Engineer: The target is the tail terminator from Caudoviricetes: MIDANTLCFPNNVVDFLAIALEGIDPDSRIKKRPIADTDDTQTIAVFPVAWSPNNDSMEMQGRRNEPTLQRYVIMAQSFIADMDEERGIRAHSLLAARVRHTLYRGEAVALNLPTLKVTFEDTAGSVEERVARWGITGQDYMNNQVPSTGKNLFLSTTEIFVETEFV

The starting nanobody, numbered sequentially along its chain, is: QVQLVESGGGLVQAGGSLRLSCAASGFSNIVWRMEWYRQAPGKEREGVAYVSINGHGTRYADSVKGRFTISRDNAKNTVYLQMNSLKPEDTAVYYCNVEGDTPDSDNEEYWGQGTQVTVSA

Computed backbone of the complex, before any changes:
């Protein structure tokens, strides 16, 4: 139990979001890495992209015993490849909307993401990292075409931030 | 190592029922999607049924809707296919397909060896 592969932020957030997004479209595969050049199947990908301290809440010294907030950025990408441009656009728009709705309006995410936490043990006792707040910054679209085949690639990226505190 | 153990195939008369099972082991973390496929002689392999990790997302081939039901037991990492009102056209080798995390890779796909279902007129 203690050696679970997801004993840290943001890995626990990635797994949580991937589970919430699995099954929103039966034709989609889940990946926990960015979409690669060689992907040609309909895919939803979830992966971490950034970590930073939240400087807006920092004390002058970290030894003042106030929690330091951590900010993680996670991406959820949705991807469709299709030879037919109109069919691809419409299918991808639907997939992107399902992702957006699940993350932005979904009760499962809203109720359960804030409960994520990780406990660390050290010589002084245990320290817990837990979600303090989270949000969706937006969803962007990118389309491309493979010149040699004319295959259309439709990609959207939804950006999620999660801020944590130690207690 | 990943192992998929299929059971429940056999010979049945038209109108009868069978329940296929596929027990998955060897995944290190999450078992994502579980599916059944089938391949009749001289035909391409086709998807029969799909079930999501939470059990609520399902999809069925048009030819089996209303007759087949897919389900999964996540405590046992086992997927089931309840096949009712079987027809001779359902005769095929049925394959379990499971996607999950392994120590070497995330979200990798595995296939069972297949189990024969034969429906006699």
């Amino acid at each position: 139990m203690i050696d679970a592969n997801t004993l840290c932020f943001p890995n626990n957030v990635v797994d949580f979001l991937a589970i919430a997004l699995e099954g929103i479209d039966p034709d989609s595969r889940i990946k926990k890495r960015p979409i690669a050049d060689t992907d040609d199947t309909q895919t939803i990908a979830v992966f971490p992209v950034a970590w930073s301290p939240n400087n807006d809440s920092m004390e002058m010294q970290g030894r003042r015993n106030e929690p330091t907030l951590q900010r993680y950025v996670i991406m959820a990408q949705s991807f469709i490849a299709d030879m037919d441009e109109e069919r691809g656009i419409r299918a991808h728009s639907l997939l992107a909307a399902r992702v957006r709705h699940t993350l932005y309006r979904g009760e499962a995410v809203a109720l359960n993401l804030p409960t994520l936490k990780v406990t660390f043990e050290d010589t002084a006792g245990s320290v817990e990292e837990r979600v303090a707040r989270w949000g969706i910054t937006g969803q962007d679209y990118m389309n491309n075409q493979v010149p040699s085949t004319g295959k259309n690639l439709f990609l959207s990226t939804t950006e999620i931030f999660v801020e944590t505190e130690f207690v | 190592q990943v192992q998929l153990v299929e059971s429940g195939g056999g010979l049945v008369q038209a109108g009868g029922s069978l329940r296929l099972s596929c027990a998955a082991s060897g995944f290190s973390n999450i078992v994502w999607r579980m599916e059944w496929y089938r391949q009749a002689p001289g035909k391409e392999r086709e998807g029969v049924a799909y079930v999501s990790i939470n059990g609520h997302g399902t999809r069925y081939a048009d030819s089996v809707k209303g007759r087949f039901t897919i389900s999964r037991d996540n405590a046992k990492n086992t997927v089931y296919l309840q096949m009712n009102s079987l027809k001779p056209e359902d005769t095929a080798v049925y394959y379990c397909n499971v996607e999950g995390d392994t120590p070497d890779s995330d979200n990798e796909e595995y296939w069972g060896q297949g189990t024969q279902v034969t429906v006699s007129a």

Analyst: All structures and binding outcomes here are predictions, with no measurements behind them.

Engineer: Can the binder substitutions Ser52Glu and Asn97Trp be regarded as beneficial for engaging the target?

Analyst: No, they are predicted to be detrimental. They put an acid in CDR2 and a bulky aromatic in CDR3. Neither this variant nor the starting design docks convincingly, so contacts cannot explain the decline. The starting design remains the current lead.

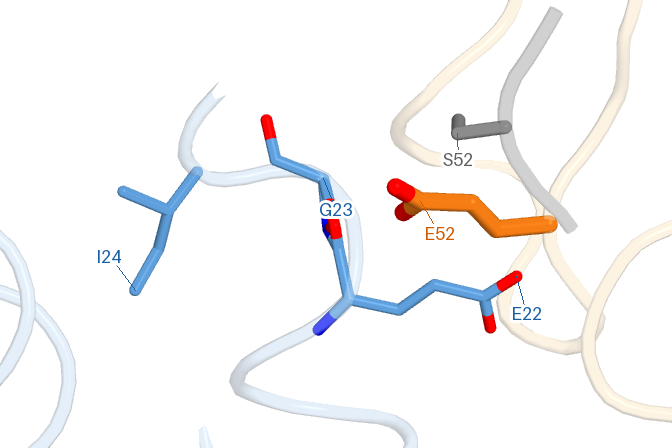
Ser52Glu, with the old side chain gray, the new one orange, and target Glu22, Gly23 and Ile24 blue. Throughout, dashed lines are the polar contacts of just the one model drawn; the discussion ignores those that don't recur across predictions.

Engineer: What do Ile53Val and Ser105Gly do to complex formation?

Analyst: It is predicted to be favoured, and this becomes the current lead. A defined pose emerges, with Val53 in CDR2 resting against target Ile19 and Glu22 and making a backbone hydrogen bond to the latter. Gly105 in CDR3 has no lasting contact, but could alter loop flexibility, so neither substitution gets sole credit.

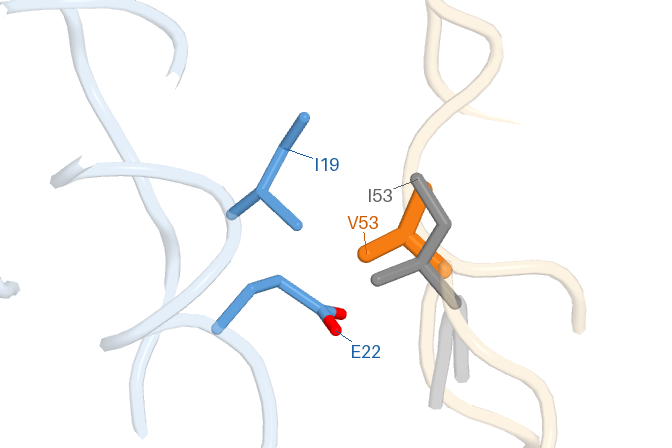
Ile53Val with target Ile19 and Glu22.

Engineer: Which direction does binding move with the binder's Ile30Asn?

Analyst: Sharply downward in the prediction. This CDR1 isoleucine lies against Asp15 and Ile19 on a target helix, and with asparagine no reliable pose remains. A polar amide probably cannot replace that hydrophobic packing. Isoleucine stays.

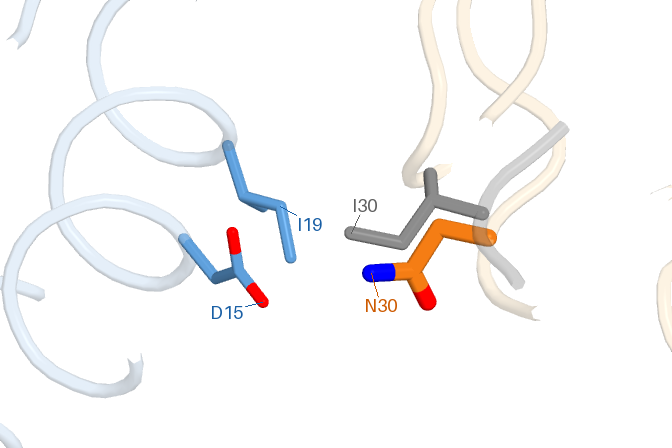
Binder Ile30Asn with target Asp15 and Ile19.

Engineer: Does Asp101Arg retain, exceed or fall short of the current lead's binding?

Analyst: It is predicted to fall far short. Asp101 in CDR3 forms a salt bridge with target Lys32, whereas the variant has no dependable placement. Arginine likely turns that attraction into repulsion, and is dropped.

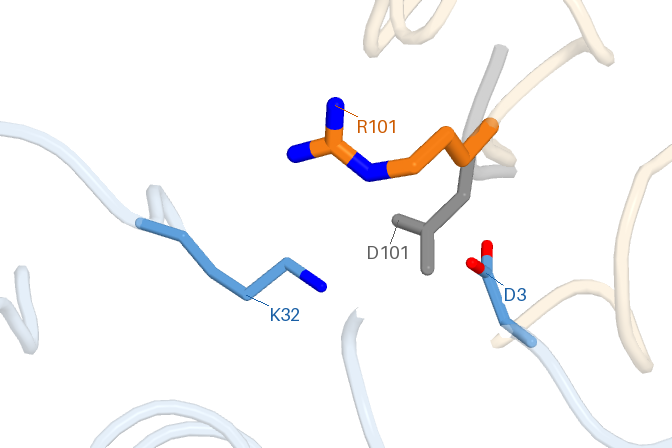
Asp101Arg laid onto the earlier design's pose, with target Asp3 and Lys32.

Engineer: Is Asp101Glu harmful or helpful?

Analyst: Helpful, by the prediction, and it joins the current lead. Glu101 keeps the salt bridge and also packs against target Lys32, perhaps because its extra methylene gives better reach. The gain comes despite binder Asn29 losing a hydrogen bond to target Asp15.

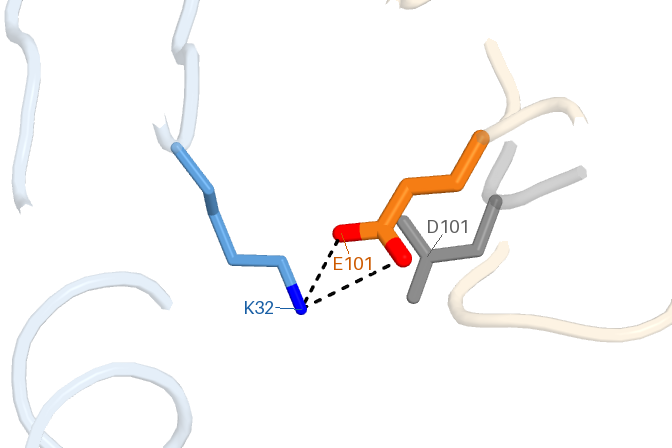
Asp101Glu with target Lys32.

Engineer: Can Asn29Gly be regarded as beneficial?

Analyst: Yes, predicted binding improves, and it is carried forward. Asn29 in CDR1 has no stable contact by now, and glycine only brushes target Met1. That explains little, though glycine may let the loop settle more comfortably.

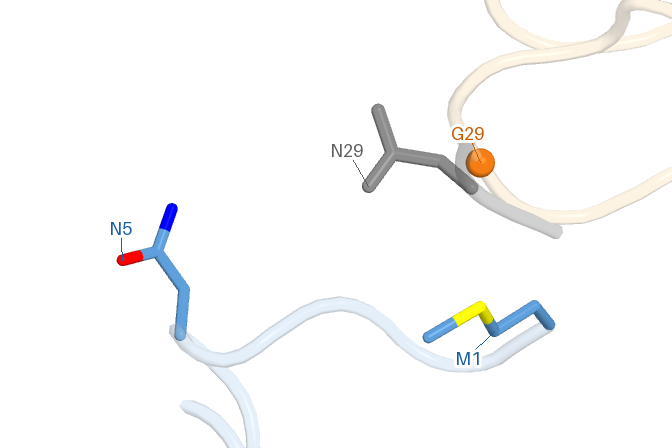
Asn29Gly with target Met1 and Asn5.

Engineer: Predict the effect of Glu99Asn on complex formation.

Analyst: It is predicted to be strongly disfavoured, so Glu99 stays. This CDR3 acid pairs with target Arg29, which neutral asparagine merely grazes. Binder Arg33 also loses its packing against that arginine, and binder Arg59 its salt bridge to target Asp27. New contacts from binder Asp106 to target Lys31 and Lys32 apparently cannot compensate.

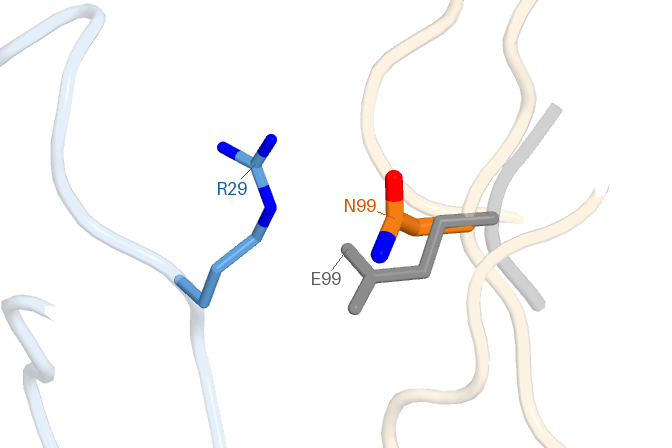
Glu99Asn with target Arg29.

Engineer: Which way does binding move with Gly29Leu and Asp106Gly?

Analyst: Steeply downward, as modelled, and neither is kept. In the current lead, Gly29 skims target Met1, while Asp106 in CDR3 forms salt bridges with target Lys31 and Arg33. The variant finds no clear pose. Added bulk in CDR1, lost charge or a looser CDR3 could each be responsible.

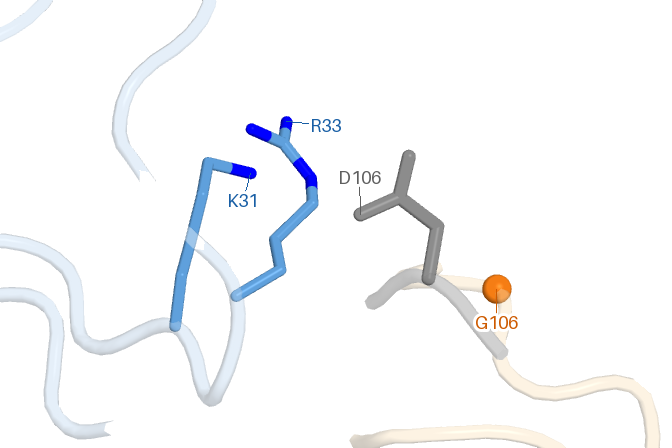
Asp106Gly laid onto the earlier design's pose, with target Lys31 and Arg33.

Engineer: Does Glu99Val match, exceed or fall short of the current lead?

Analyst: Its computed binding falls far short. Valine cannot form the salt bridge to target Arg29, and the docking becomes uncertain. With both a polar and a hydrophobic replacement faring badly, the negative charge seems to matter here.

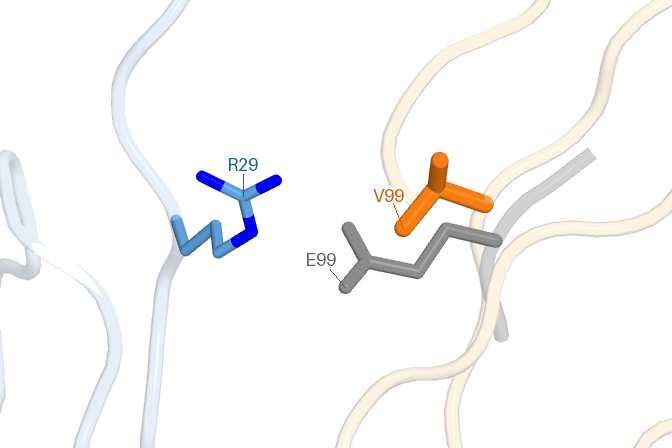
Glu99Val with target Arg29.

Engineer: Are Tyr50Ala and Asp106Glu together harmful or helpful?

Analyst: Very harmful, the prediction suggests. Tyr50 in CDR2 sits against target Pro26, a contact alanine does not maintain. Glu106 keeps the salt bridge to target Arg33 but loses target Lys31. The binder's own Arg33 loses hydrogen bonds to target Glu22 and Ser28, although binder Ser52 gains packing against that glutamate. Aromatic rings suit proline, so the missing ring is a plausible cause, but this step does not isolate it.

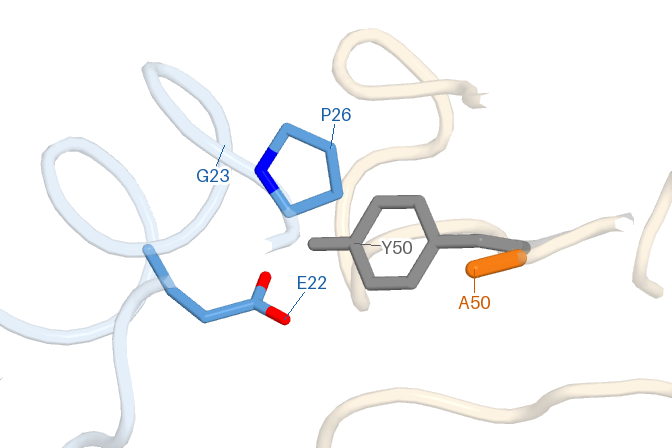
Tyr50Ala with target Glu22, Gly23 and Pro26.

Engineer: Can Asp106Tyr with Glu109Asp be considered beneficial?

Analyst: No, the pair is predicted to be about neutral, and the current lead stands. Tyr106 trades salt bridges with target Lys31 and Arg33 for packing against that arginine. Asp109 in CDR3 preserves the salt bridge to target Arg29. The charge at binder position 106 therefore looks replaceable, at least in this pairing.

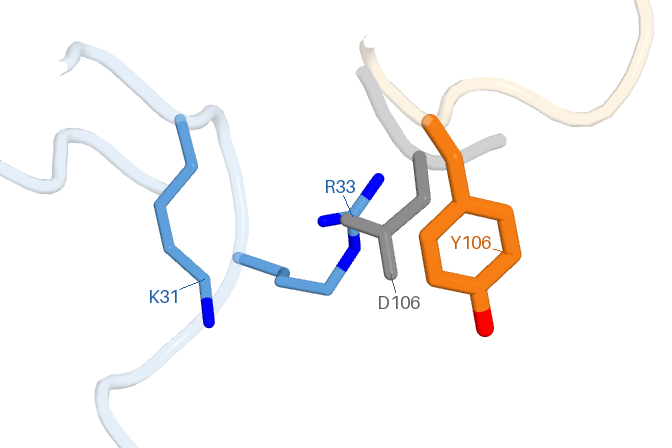
Asp106Tyr with target Lys31 and Arg33.

Engineer: What is the outlook for complex formation with Ser52Tyr?

Analyst: It is expected to be heavily disfavoured. Ser52 lightly touches target Glu22 and Gly23, and with tyrosine the binder has no credible placement. There is probably too little room for a ring beside the helix, so serine stays.

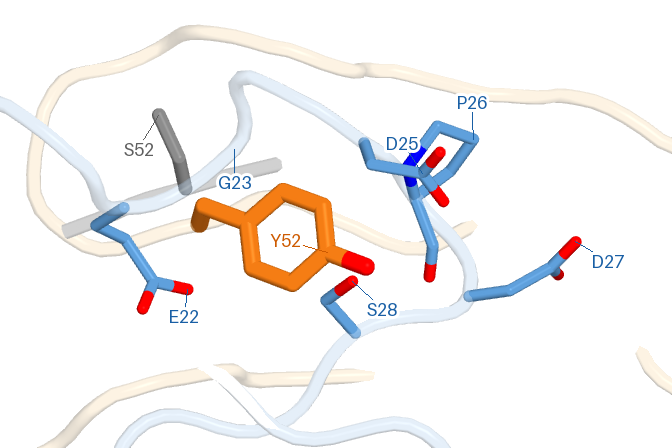
Ser52Tyr with target Glu22, Gly23 and Asp25 through Ser28.

Engineer: In which direction do Ala49Ser and Val53Arg move binding?

Analyst: Upward in the prediction, and both enter the current lead. Framework position 49 has no persistent target contact either way. Arg53 keeps valine's packing against target Ile19 and backbone hydrogen bond to target Glu22, but no longer packs against the latter. Binder Asn54 gains a hydrogen bond to the backbone of target Ile19. Arginine may suit this acidic helix, but it shows no salt bridge, and either substitution could contribute.

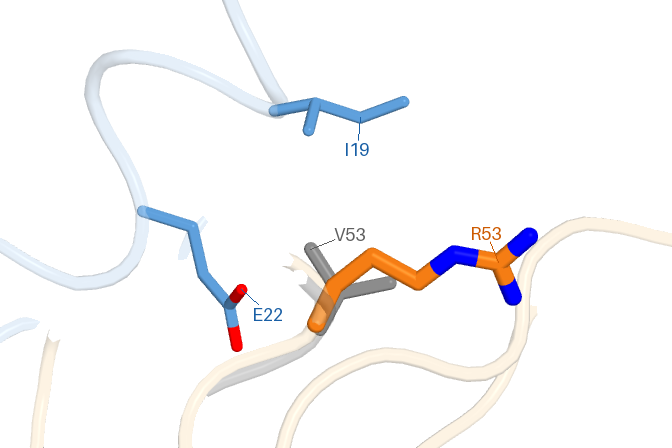
Val53Arg with target Ile19 and Glu22.

Engineer: Does Tyr50Val with Asn54Ala retain, exceed or fall short of that binding?

Analyst: It falls far short, as computed, and is set aside. These CDR2 substitutions remove the ring resting on target Pro26 and the amide of a residue that hydrogen-bonds to target Ile19. No trustworthy pose survives, and either loss could be the reason.

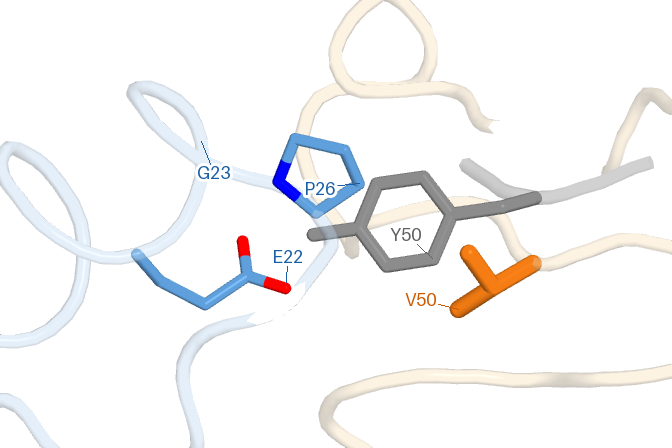
Tyr50Val with target Glu22, Gly23 and Pro26.

Engineer: Is Ser52Asp with Asp106Asn harmful or helpful?

Analyst: Severely harmful to predicted binding. Ser52 now nestles against target Glu22, and Asp106 pairs with target Arg33, while the variant cannot be placed reliably. Aspartate may repel the glutamate, and asparagine cannot make the salt bridge. Neither is carried forward.

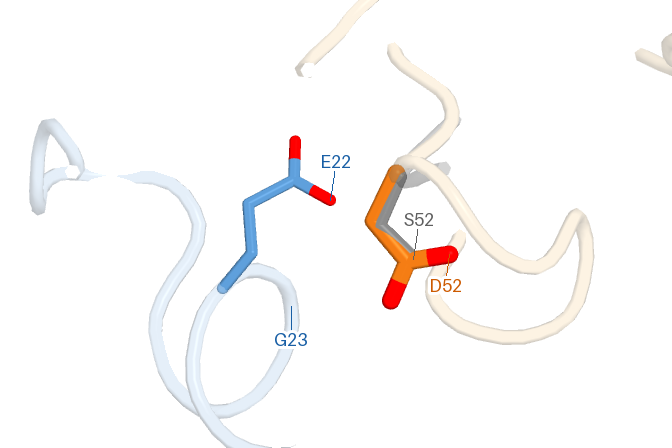
Ser52Asp laid onto the earlier design's pose, with target Glu22 and Gly23.

Engineer: Can Ser52Gln alone be regarded as beneficial?

Analyst: No, it is predicted to be highly detrimental. Serine's fit against target Glu22 gives way to an unresolved pose. Glutamine is neutral, so repulsion cannot be the whole story here. Every replacement tried is larger than serine, which suggests a size limit.

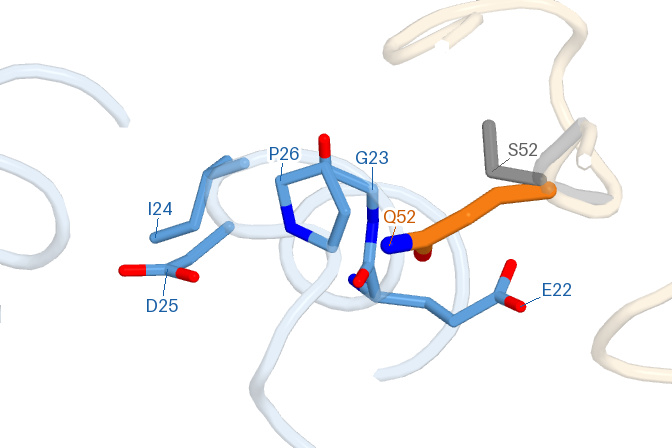
Ser52Gln with target Glu22 through Pro26.

Engineer: Predict the outcome of Phe27Met for complex formation.

Analyst: It is predicted to be strongly disfavoured. Phe27 in CDR1 has no consistent target contact, and methionine just grazes target Met1. Binder Tyr50 gains a hydrogen bond to the backbone of target Pro26, and binder Glu101 and Gly105 gain contacts with target Lys32. These do not explain the drop; the phenylalanine may support its own loop.

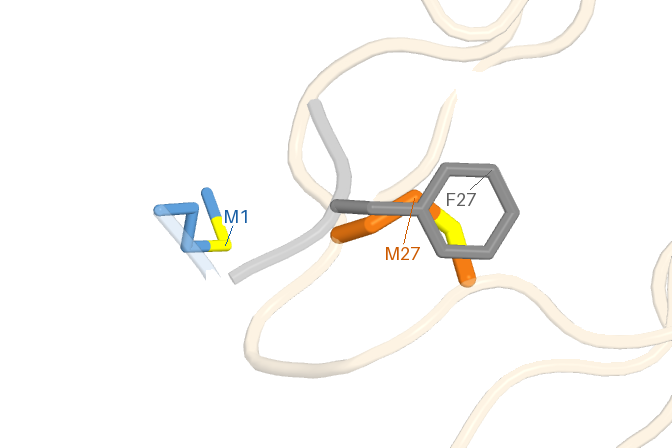
Phe27Met with target Met1.

Engineer: Which design is best overall?

Analyst: The current lead, carrying Asn29Gly, Ala49Ser, Ile53Arg (by way of valine), Asp101Glu and Ser105Gly. Its interface is confidently modelled, and its predicted binding is far better than the starting design's.

Its sequence is: QVQLVESGGGLVQAGGSLRLSCAASGFSGIVWRMEWYRQAPGKEREGVSYVSRNGHGTRYADSVKGRFTISRDNAKNTVYLQMNSLKPEDTAVYYCNVEGETPDGDNEEYWGQGTQVTVSA

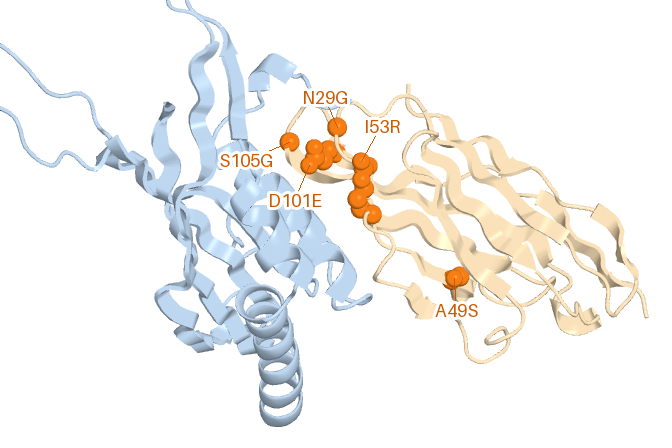
The final complex, with the target pale blue, the binder pale orange, and side chains that differ from the start as orange spheres.

Engineer: What does this target want from a binder?

Analyst: The predictions favour an acidic CDR3 facing the target's basic stretch. Binder Glu99 and Glu109 pair with target Arg29, Glu101 with target Lys32, and Asp106 with target Arg33. Glutamate beats aspartate at 101, while 106 and 109 tolerate a joint change to tyrosine and aspartate.

They also favour packing along the target helix, supplied by binder Ile30, Trp32, Arg53 and a small Ser52, with Asn54 hydrogen-bonding to its backbone. At the adjoining target loop, binder Tyr50 offers a ring to target Pro26, binder Arg59 pairs with target Asp27, and binder Arg33 hydrogen-bonds to the backbone.

On the binder, the predictions argue against neutralising position 99, reversing the charge at 101, making 30 polar or enlarging 52. They favour keeping Phe27 despite its lack of target contact, and probably Tyr50, though that is only changed in pairs.